Side-chain changes in a minibinder against a bacterial DNA polymerase beta domain protein

The target is a DNA polymerase beta domain protein region from Bacteria: MQGDGTSILMKLAEKVRNKYPQARVWLFGSHARGTATKESDLDICVVLPEVHPDDRLAVSDMAWEIGFDCDVHVSTIVVSERNFEEGPVSSSPLVETIRTEGIAA

The starting minibinder is: HRISLRRFLRKLRRIRKLLEKEGLMDDPKSYEAVKKLFRRLYPFRGGVVSAKAVLEAYEELAKFGFEALEEVRRIIEEIIKEN

Structure prediction before any mutation:
């Protein structure tokens, strides 16, 4: 039973990188800010070189499994490196928050 | 949206607590049966929960025998109806 957001981030990053060796994985939101409660979601952003529909499903499944074992709900978003660095998403409040407050695995 | 998701997650947490009380999370075989049920309840694609797949997983879990069978099934049926 693990409740530490950073510990869970590292477990998920390891699992993701087994399938996607070049993945970048960020914790963001209340856990990254240090304001999380017992009921807070663990907010994770996974950045892949390219994103296909099956990749979103695979990441969601991995996050669900880690979350079930750790008794926490893990919420994920999956973005491409291009969209994280250059596209309309790169200018969004979400990506800016990840860059400024996120914890990289 | 998040209010709807939180209500769904609370139902899953209620089922989990019932199964923990019954000891079903303490043994590897029953733990895996619980995990399979929960995986099928979770709508990964934001889509329709398969009632058939969920109920199959429930019946496998039910073979372990526990007092909360009827209550767990009732909550499962609520989840299926709402998705």
């Amino acid at each position: 039973m693990q409740g530490d957001g950073t510990s869970i981030l590292m477990k998920l990053a390891e699992k993701v990188r087994n399938k996607y060796p070049q993945a970048r994985v960020w914790l963001f939101g209340s856990h990254a800010r240090g304001t999380a409660t017992k009921e807070s979601d663990l907010d994770i952003c996974v950045v892949l070189p390219e994103v296909h529909p099956d990749d979103r499903l695979a990441v969601s499944d991995m996050a669900w499994e880690i979350g079930f074992d750790c008794d926490v709900h893990v919420s994920t978003i999956v973005v491409s490196e291009r969209n994280f660095e250059e596209g309309p998403v790169s200018s969004s409040p979400l990506v800016e928050t990840i860059r400024t407050e996120g914890i990289a695995a | 949206h998040r209010i709807s998701l939180r209500r769904f997650l609370r139902k899953l947490r209620r089922i989990r607590k019932l199964l923990e009380k019954e000891g079903l999370m303490d043994d590897p075989k029953s733990y895996e049966a619980v995990k399979k049920l929960f995986r099928r309840l979770y709508p990964f694609r934001g889509g329709v929960v398969s009632a058939k797949a969920v109920l199959e997983a429930y019946e496998e879990l039910a073979k372990f025998g526990f007092e909360a069978l009827e209550e767990v099934r009732r909550i499962i049926e609520e989840i299926i109806k709402e998705n």

Every structure and binding outcome described here is a computational prediction, not a measurement.

The first candidate carries Leu5Val and Phe38Ser. The binder's Leu5 only grazes target His73, while Phe38, in helix 2, rests against target Trp64 and Phe68. Predicted affinity falls far below that of the starting design, which remains the current lead. No reliable pose emerges, plausibly because serine cannot replace the aromatic packing.

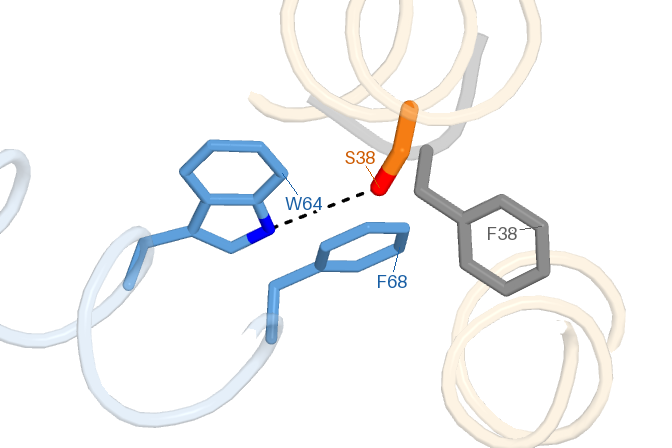
Phe38Ser beside target Trp64 and Phe68, with the old side chain gray, the new one orange and target residues blue. Dashes in these pictures mark polar contacts in a single prediction; the description keeps to bonds found in a majority of the models.

Next come Arg16Lys, Tyr31Val, Tyr42Phe and Phe44Thr. On the target, Arg16 engages Asp71 and the Phe68 backbone, Tyr31 meets Phe68 and Asp69, Tyr42 meets Trp64 and His73, and Phe44 covers Ser60 and Trp64. Computed binding is weaker. Lys16 preserves arginine's contacts, but Val31 loses touch with the target and Phe42 keeps only its His73 packing, so reduced aromatic coverage may be responsible.

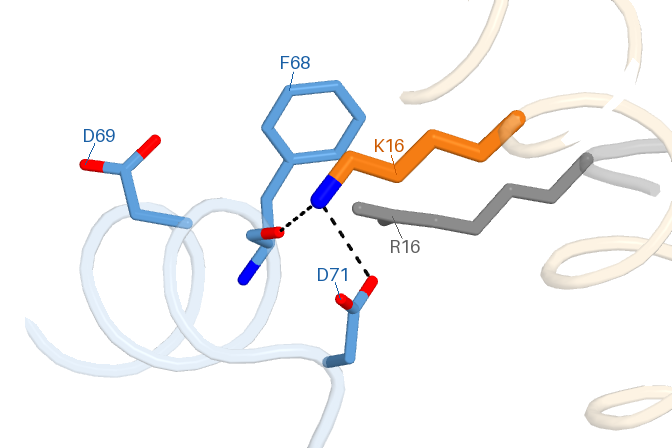
Arg16Lys with target Phe68, Asp69 and Asp71.

Arg13Pro and Arg39Glu replace arginines that form salt bridges, the first with target Asp71, the second with Asp61 and Glu65. This binder is expected to bind far less avidly. It has no dependable pose; proline probably disturbs helix 1, and glutamate would face like charges.

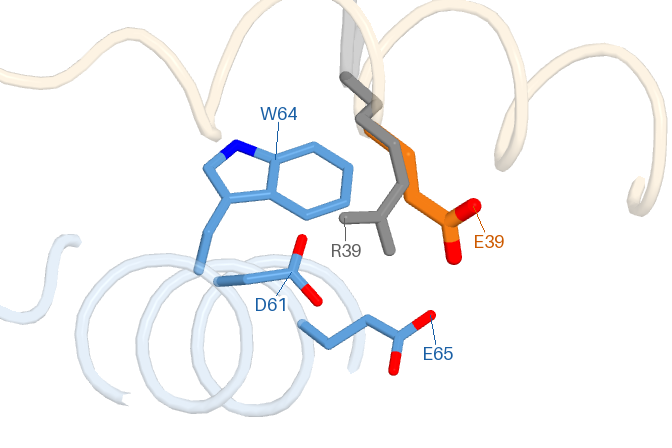
Arg39Glu laid onto the earlier pose, with target Asp61, Trp64 and Glu65.

Lys35Leu comes with Arg45Leu. Lys35 lies across target Trp64 and Phe68 and pairs with Glu65 and Asp69, while Arg45 touches target Leu57. In the prediction, these changes hurt binding badly. The binder cannot be placed reliably, perhaps because leucine offers hydrocarbon without lysine's charged tip.

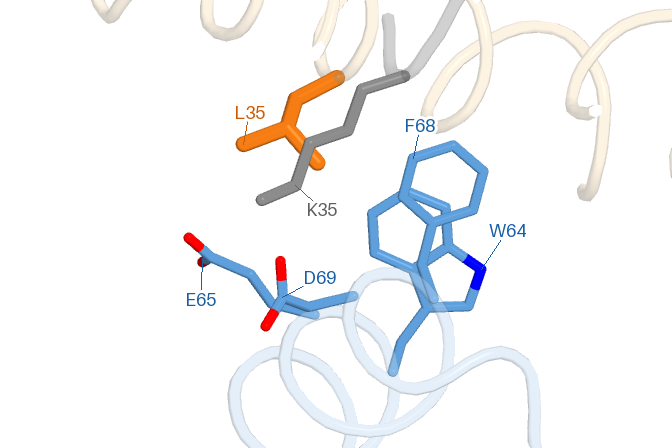
Lys35Leu with target Trp64, Glu65, Phe68 and Asp69.

Arg16Asn, Met25Val, Arg39Met and Phe44Leu alter two salt-bridging arginines, a loop methionine against target Phe68, and the ring over target Ser60 and Trp64. As far as modelled binding goes, the set is strongly detrimental. No convincing complex forms, and lost charge pairing is one likely contributor.

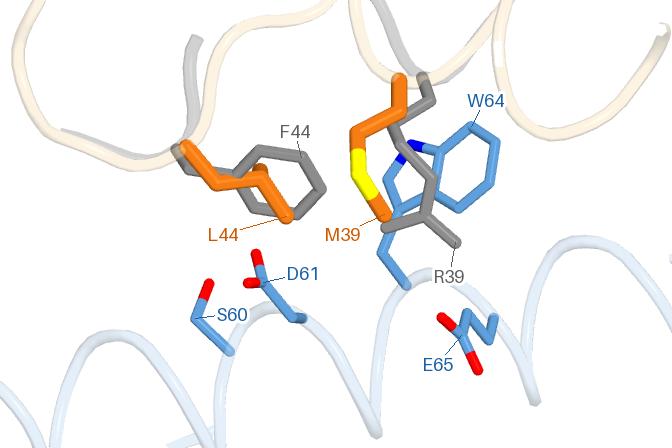
Arg39Met and Phe44Leu with target Ser60, Asp61, Trp64 and Glu65.

Lys35Ile and Tyr42Gln replace the lysine between target Glu65 and Asp69 and the tyrosine hydrogen-bonded to target His73. They are predicted to make the design bind much worse. The pose is uncertain, but isoleucine cannot form salt bridges and glutamine has no ring to offer target Trp64.

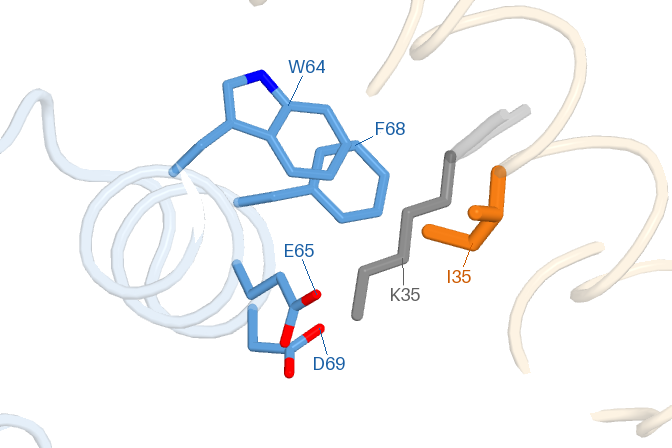
Lys35Ile with target Trp64, Glu65, Phe68 and Asp69.

Val34Glu changes a residue that brushes target Phe68, and Arg39Val changes the partner of target Asp61 and Glu65. Predicted affinity drops steeply from the current lead. There is no trustworthy pose, though both changes make helix 2 less positive, which probably suits this acidic surface poorly.

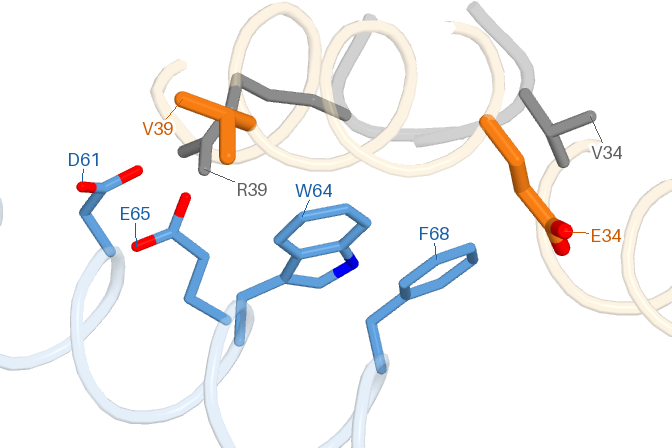
Arg39Val and Val34Glu laid onto the earlier pose, with target Asp61, Trp64, Glu65 and Phe68.

Leu5Arg, Arg40Asn, Pro43Asp and Glu59Gln involve residues with no steady target contact, apart from Leu5 skimming target His73. Computed binding is much weaker. Arg5 reaches target Asp41 and the Glu39 backbone, but binder Lys35 leaves Trp64 and Arg39 loses its Glu65 salt bridge. New peripheral contacts apparently do not guarantee a better interface.

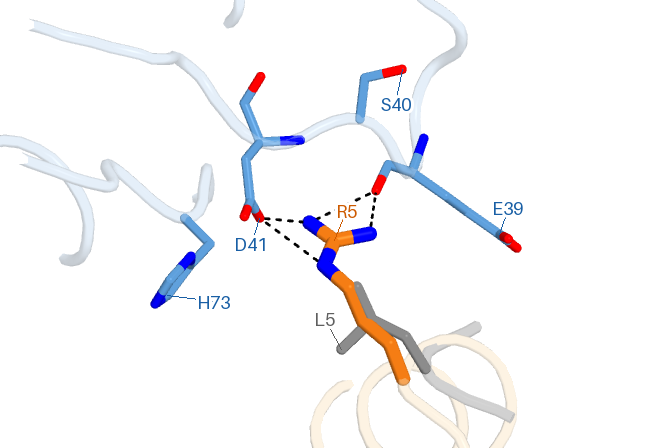
Leu5Arg with target Glu39, Asp41 and His73, the old binder laid onto the new pose.

Arg13Tyr, Met25Phe, Lys35Ile and Arg45Phe replace residues whose target partners include Asp71, Phe68, Glu65 and Leu57, respectively. The prediction is for far less avid binding. The binder docks differently, with Tyr13 on target Trp64 and Phe68, Phe25 on Leu57 and Ile35 on Ile77. The lost charges may have helped set its orientation.

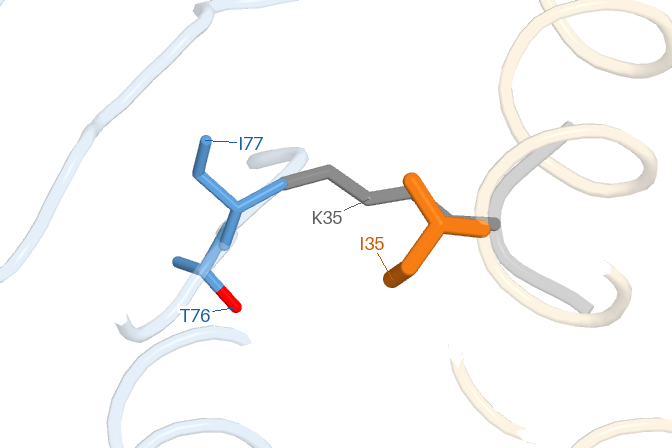
Lys35Ile with target Thr76 and Ile77, the old binder laid onto the new pose.

Arg13Lys and Arg39His revisit the arginines paired with target Asp71 and with Asp61 and Glu65. Together they hurt modelled binding severely. Lys13 makes no steady contact, His39 keeps Trp64 but only hydrogen-bonds to Asp61, and binder Tyr42 leaves target His73. Shorter, mostly neutral histidine seems a poor substitute here.

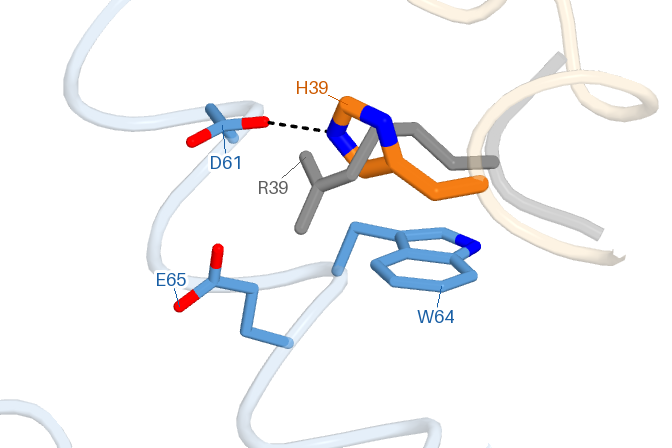
Arg39His with target Asp61, Trp64 and Glu65.

Arg16Lys and Lys35His alter the basic residues flanking target Phe68. For predicted binding, the pair is highly detrimental. Lys16 retains target Asp71, although binder Arg13 loses it, and His35 keeps the packing but trades its salt bridges for a hydrogen bond to target Glu65. This suggests that position 35 needs charge as well as bulk.

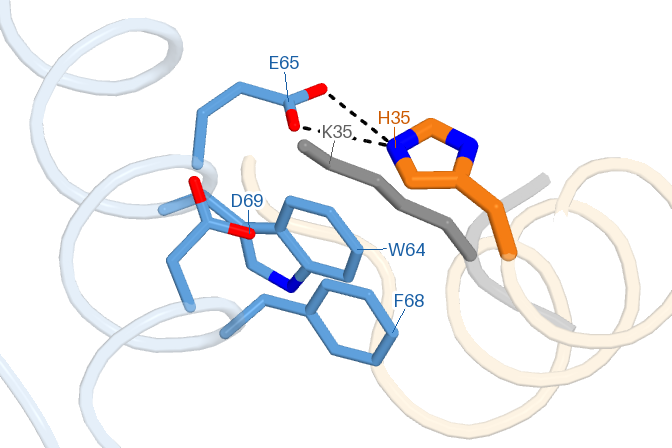
Lys35His with target Trp64, Glu65, Phe68 and Asp69.

Arg39Tyr and Arg45Glu replace the arginine over target Asp61, Trp64 and Glu65 and the one against Leu57. They make the modelled design bind far worse. Tyr39 hydrogen-bonds to Asp61 and touches Trp64, while Glu45 hardly reaches the target. Again, lost positive charge is a plausible cause.

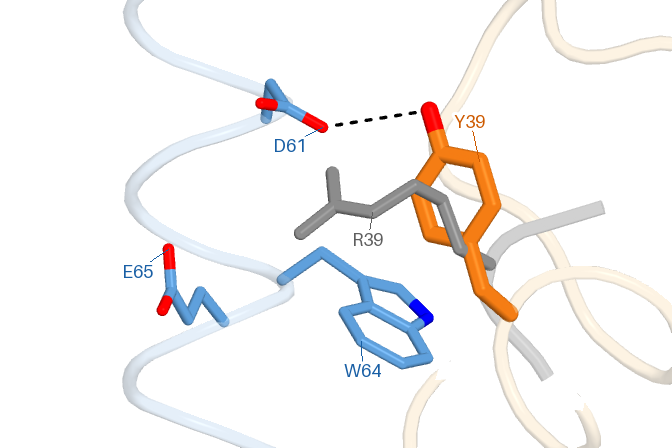
Arg39Tyr with target Asp61, Trp64 and Glu65.

Leu9Tyr and Met25Tyr put rings where the binder touches target His73 and Phe68, respectively. Predicted affinity declines sharply. Each tyrosine merely skims its partner, and binder Arg16 loses its hydrogen bond to the Phe68 backbone, suggesting that the larger side chains fit poorly.

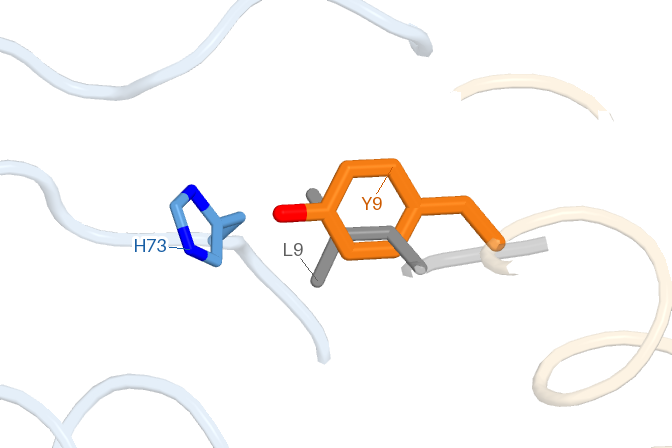
Leu9Tyr with target His73.

Arg16His and Arg45Tyr change the arginine holding target Asp71 and the Phe68 backbone, and the one beside Leu57. Computed binding is far weaker, so the starting design is still the current lead. No pose is credible; histidine probably lacks the reach and charge that arginine and lysine share.

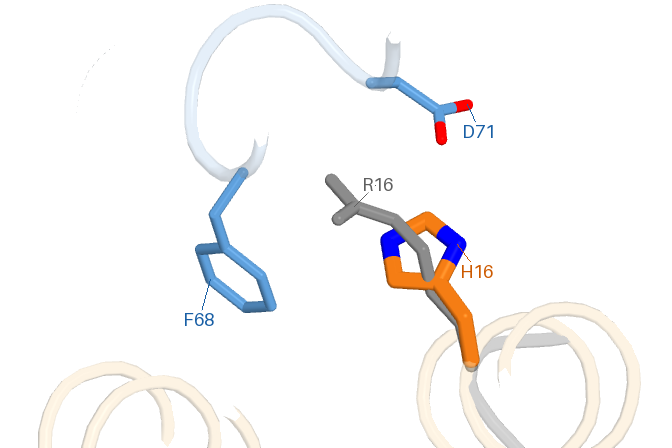
Arg16His laid onto the earlier pose, with target Phe68 and Asp71.

Tyr42Phe is paired with Pro43Asp. Tyr42 lies against target Trp64 and His73, hydrogen-bonding to the latter, while Pro43 has no steady contact. This binder is expected to bind more avidly and becomes the current lead. Phe42 keeps the packing, binder Arg10 pairs with target Glu39, and Val34 settles on target Phe68, although Arg39 loses its salt bridge to target Glu65. Asp43 stays free. Removing proline may steady helix 2, but each change also appeared in a poorer candidate, so neither earns sole credit.

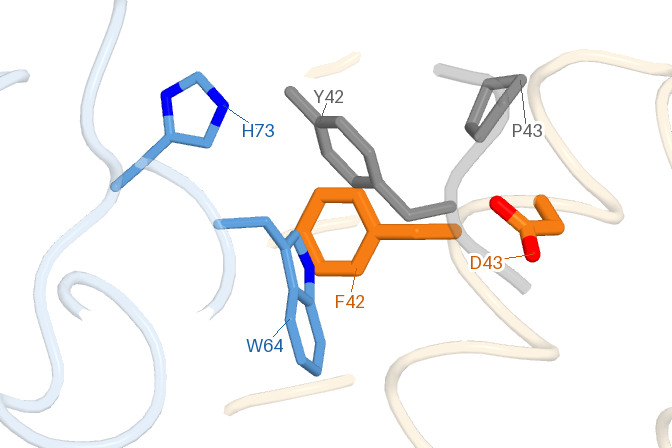
Tyr42Phe and Pro43Asp with target Trp64 and His73.

On that background come Lys29Glu, Arg39Lys, Phe42Tyr and Val48Arg. Arg39 contacts target Asp61 and Trp64, Phe42 contacts Trp64 and His73, and the others have no steady partner. The changes help predicted binding, and this candidate becomes the current lead. Lys39 preserves arginine's contacts, Tyr42 now hydrogen-bonds to target Ser60, and Arg48 reaches from a loop to target Leu57; Glu29 remains unengaged. These gains may outweigh binder Asp43 approaching Asp61, Phe38 leaving Trp64 and Arg10 losing its salt bridge.

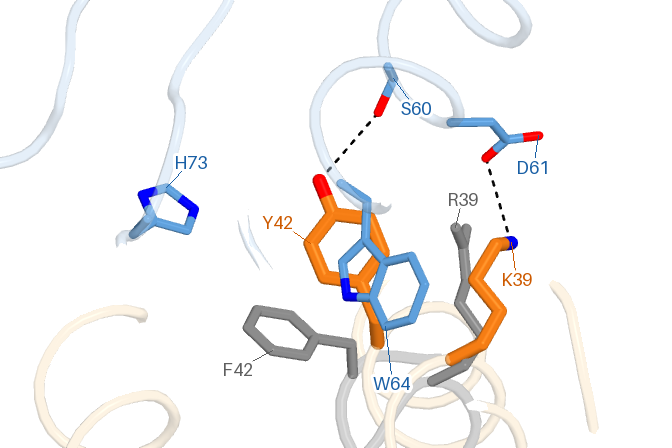
Phe42Tyr and Arg39Lys with target Ser60, Asp61, Trp64 and His73.

Tyr31Arg and Phe38Leu replace rings against target Phe68, with Tyr31 also hydrogen-bonding to target Asp69. As far as computed binding goes, they are detrimental. Arg31 keeps Phe68 and pairs with Asp69, and Leu38 touches target Trp64 and Phe68, but binder Lys35 loses Asp69, Val34 loses Phe68 and Tyr42 loses Ser60. The new salt bridge may simply displace an existing one.

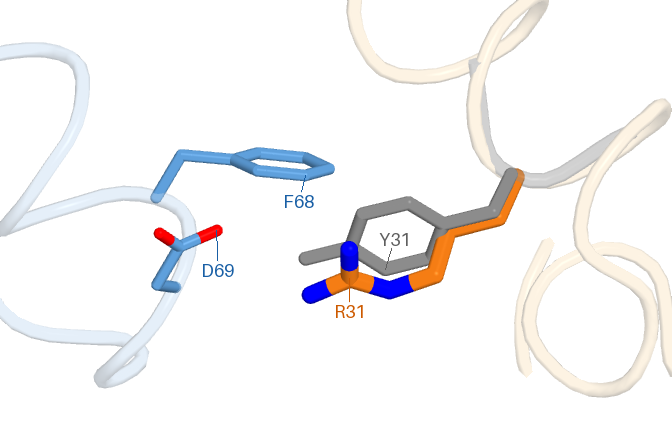
Tyr31Arg with target Phe68 and Asp69.

Another candidate combines Leu5Val, Glu20Gln, Tyr31Trp and Phe38Tyr. Leu5 grazes target His73, Glu20 sits near like-charged target Asp71, and both rings meet target Phe68. The design is predicted to bind much worse. Without a reliable pose, contacts cannot explain this, though larger rings might crowd Phe68.

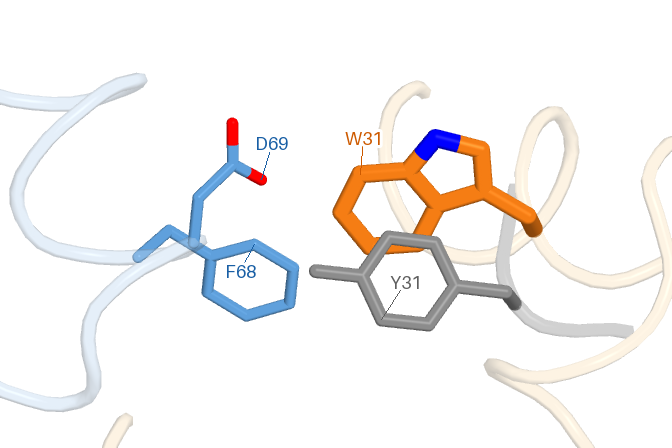
Tyr31Trp with target Phe68 and Asp69.

Phe38Leu and Tyr42Phe change the ring on target Phe68 and the tyrosine engaging target Ser60 and Trp64. Predicted affinity falls far below the current lead. Leu38 touches Trp64 and Phe68, and Phe42 keeps Trp64 without the Ser60 hydrogen bond. The hydroxyl may matter in this background, but Phe42 featured in an earlier improvement, and the contacts hardly explain so large a drop.

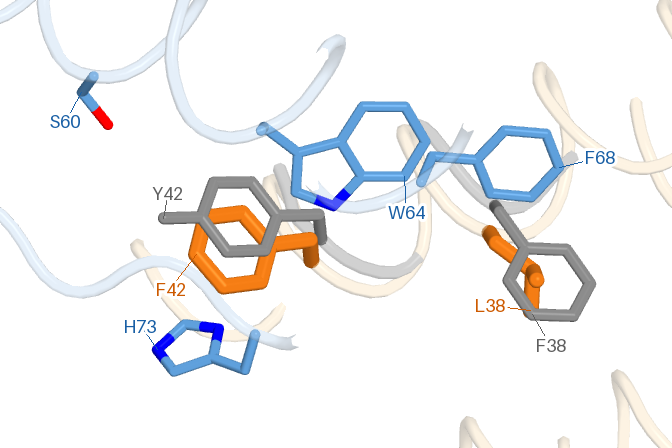
Tyr42Phe and Phe38Leu with target Ser60, Trp64, Phe68 and His73.

The best design is therefore the sixteenth candidate, differing from the start by Lys29Glu, Arg39Lys, Pro43Asp and Val48Arg. It is predicted to bind far better than the start, with a confidently modelled interface.

Its sequence is: HRISLRRFLRKLRRIRKLLEKEGLMDDPESYEAVKKLFKRLYDFRGGRVSAKAVLEAYEELAKFGFEALEEVRRIIEEIIKEN

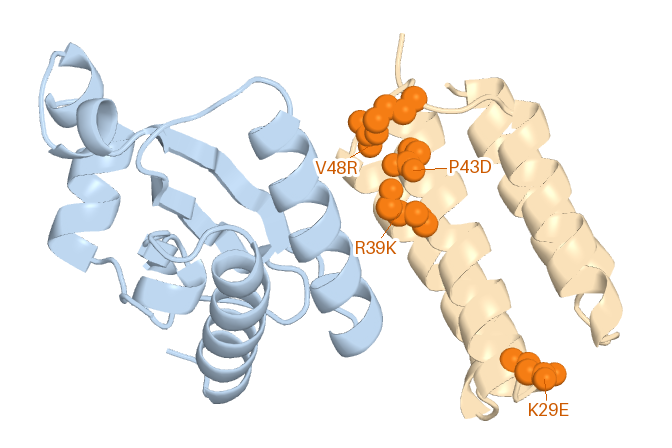
The final complex, with the target pale blue, the binder pale orange and side chains that differ from the start as orange spheres.

The predictions favor a binder that covers target Trp64 and Phe68 with nonpolar surface and meets the surrounding acids with long, positive side chains. On the binder, Tyr31, Val34 and Phe38 gather around Phe68, and an aromatic residue at 42 covers Trp64. Arg13 and Arg16 pair with target Asp71, Lys35 with Glu65 and Asp69, and lysine or arginine at 39 with Asp61. At the edges, Leu9 meets target His73 and Arg48 meets target Leu57.

The predictions disfavor neutral or acidic replacements for the salt-bridging residues, resizing the rings around target Phe68, tyrosines at binder positions 9 and 25, and proline within helix 1. Because every candidate carries several changes, these preferences for individual positions remain inferences.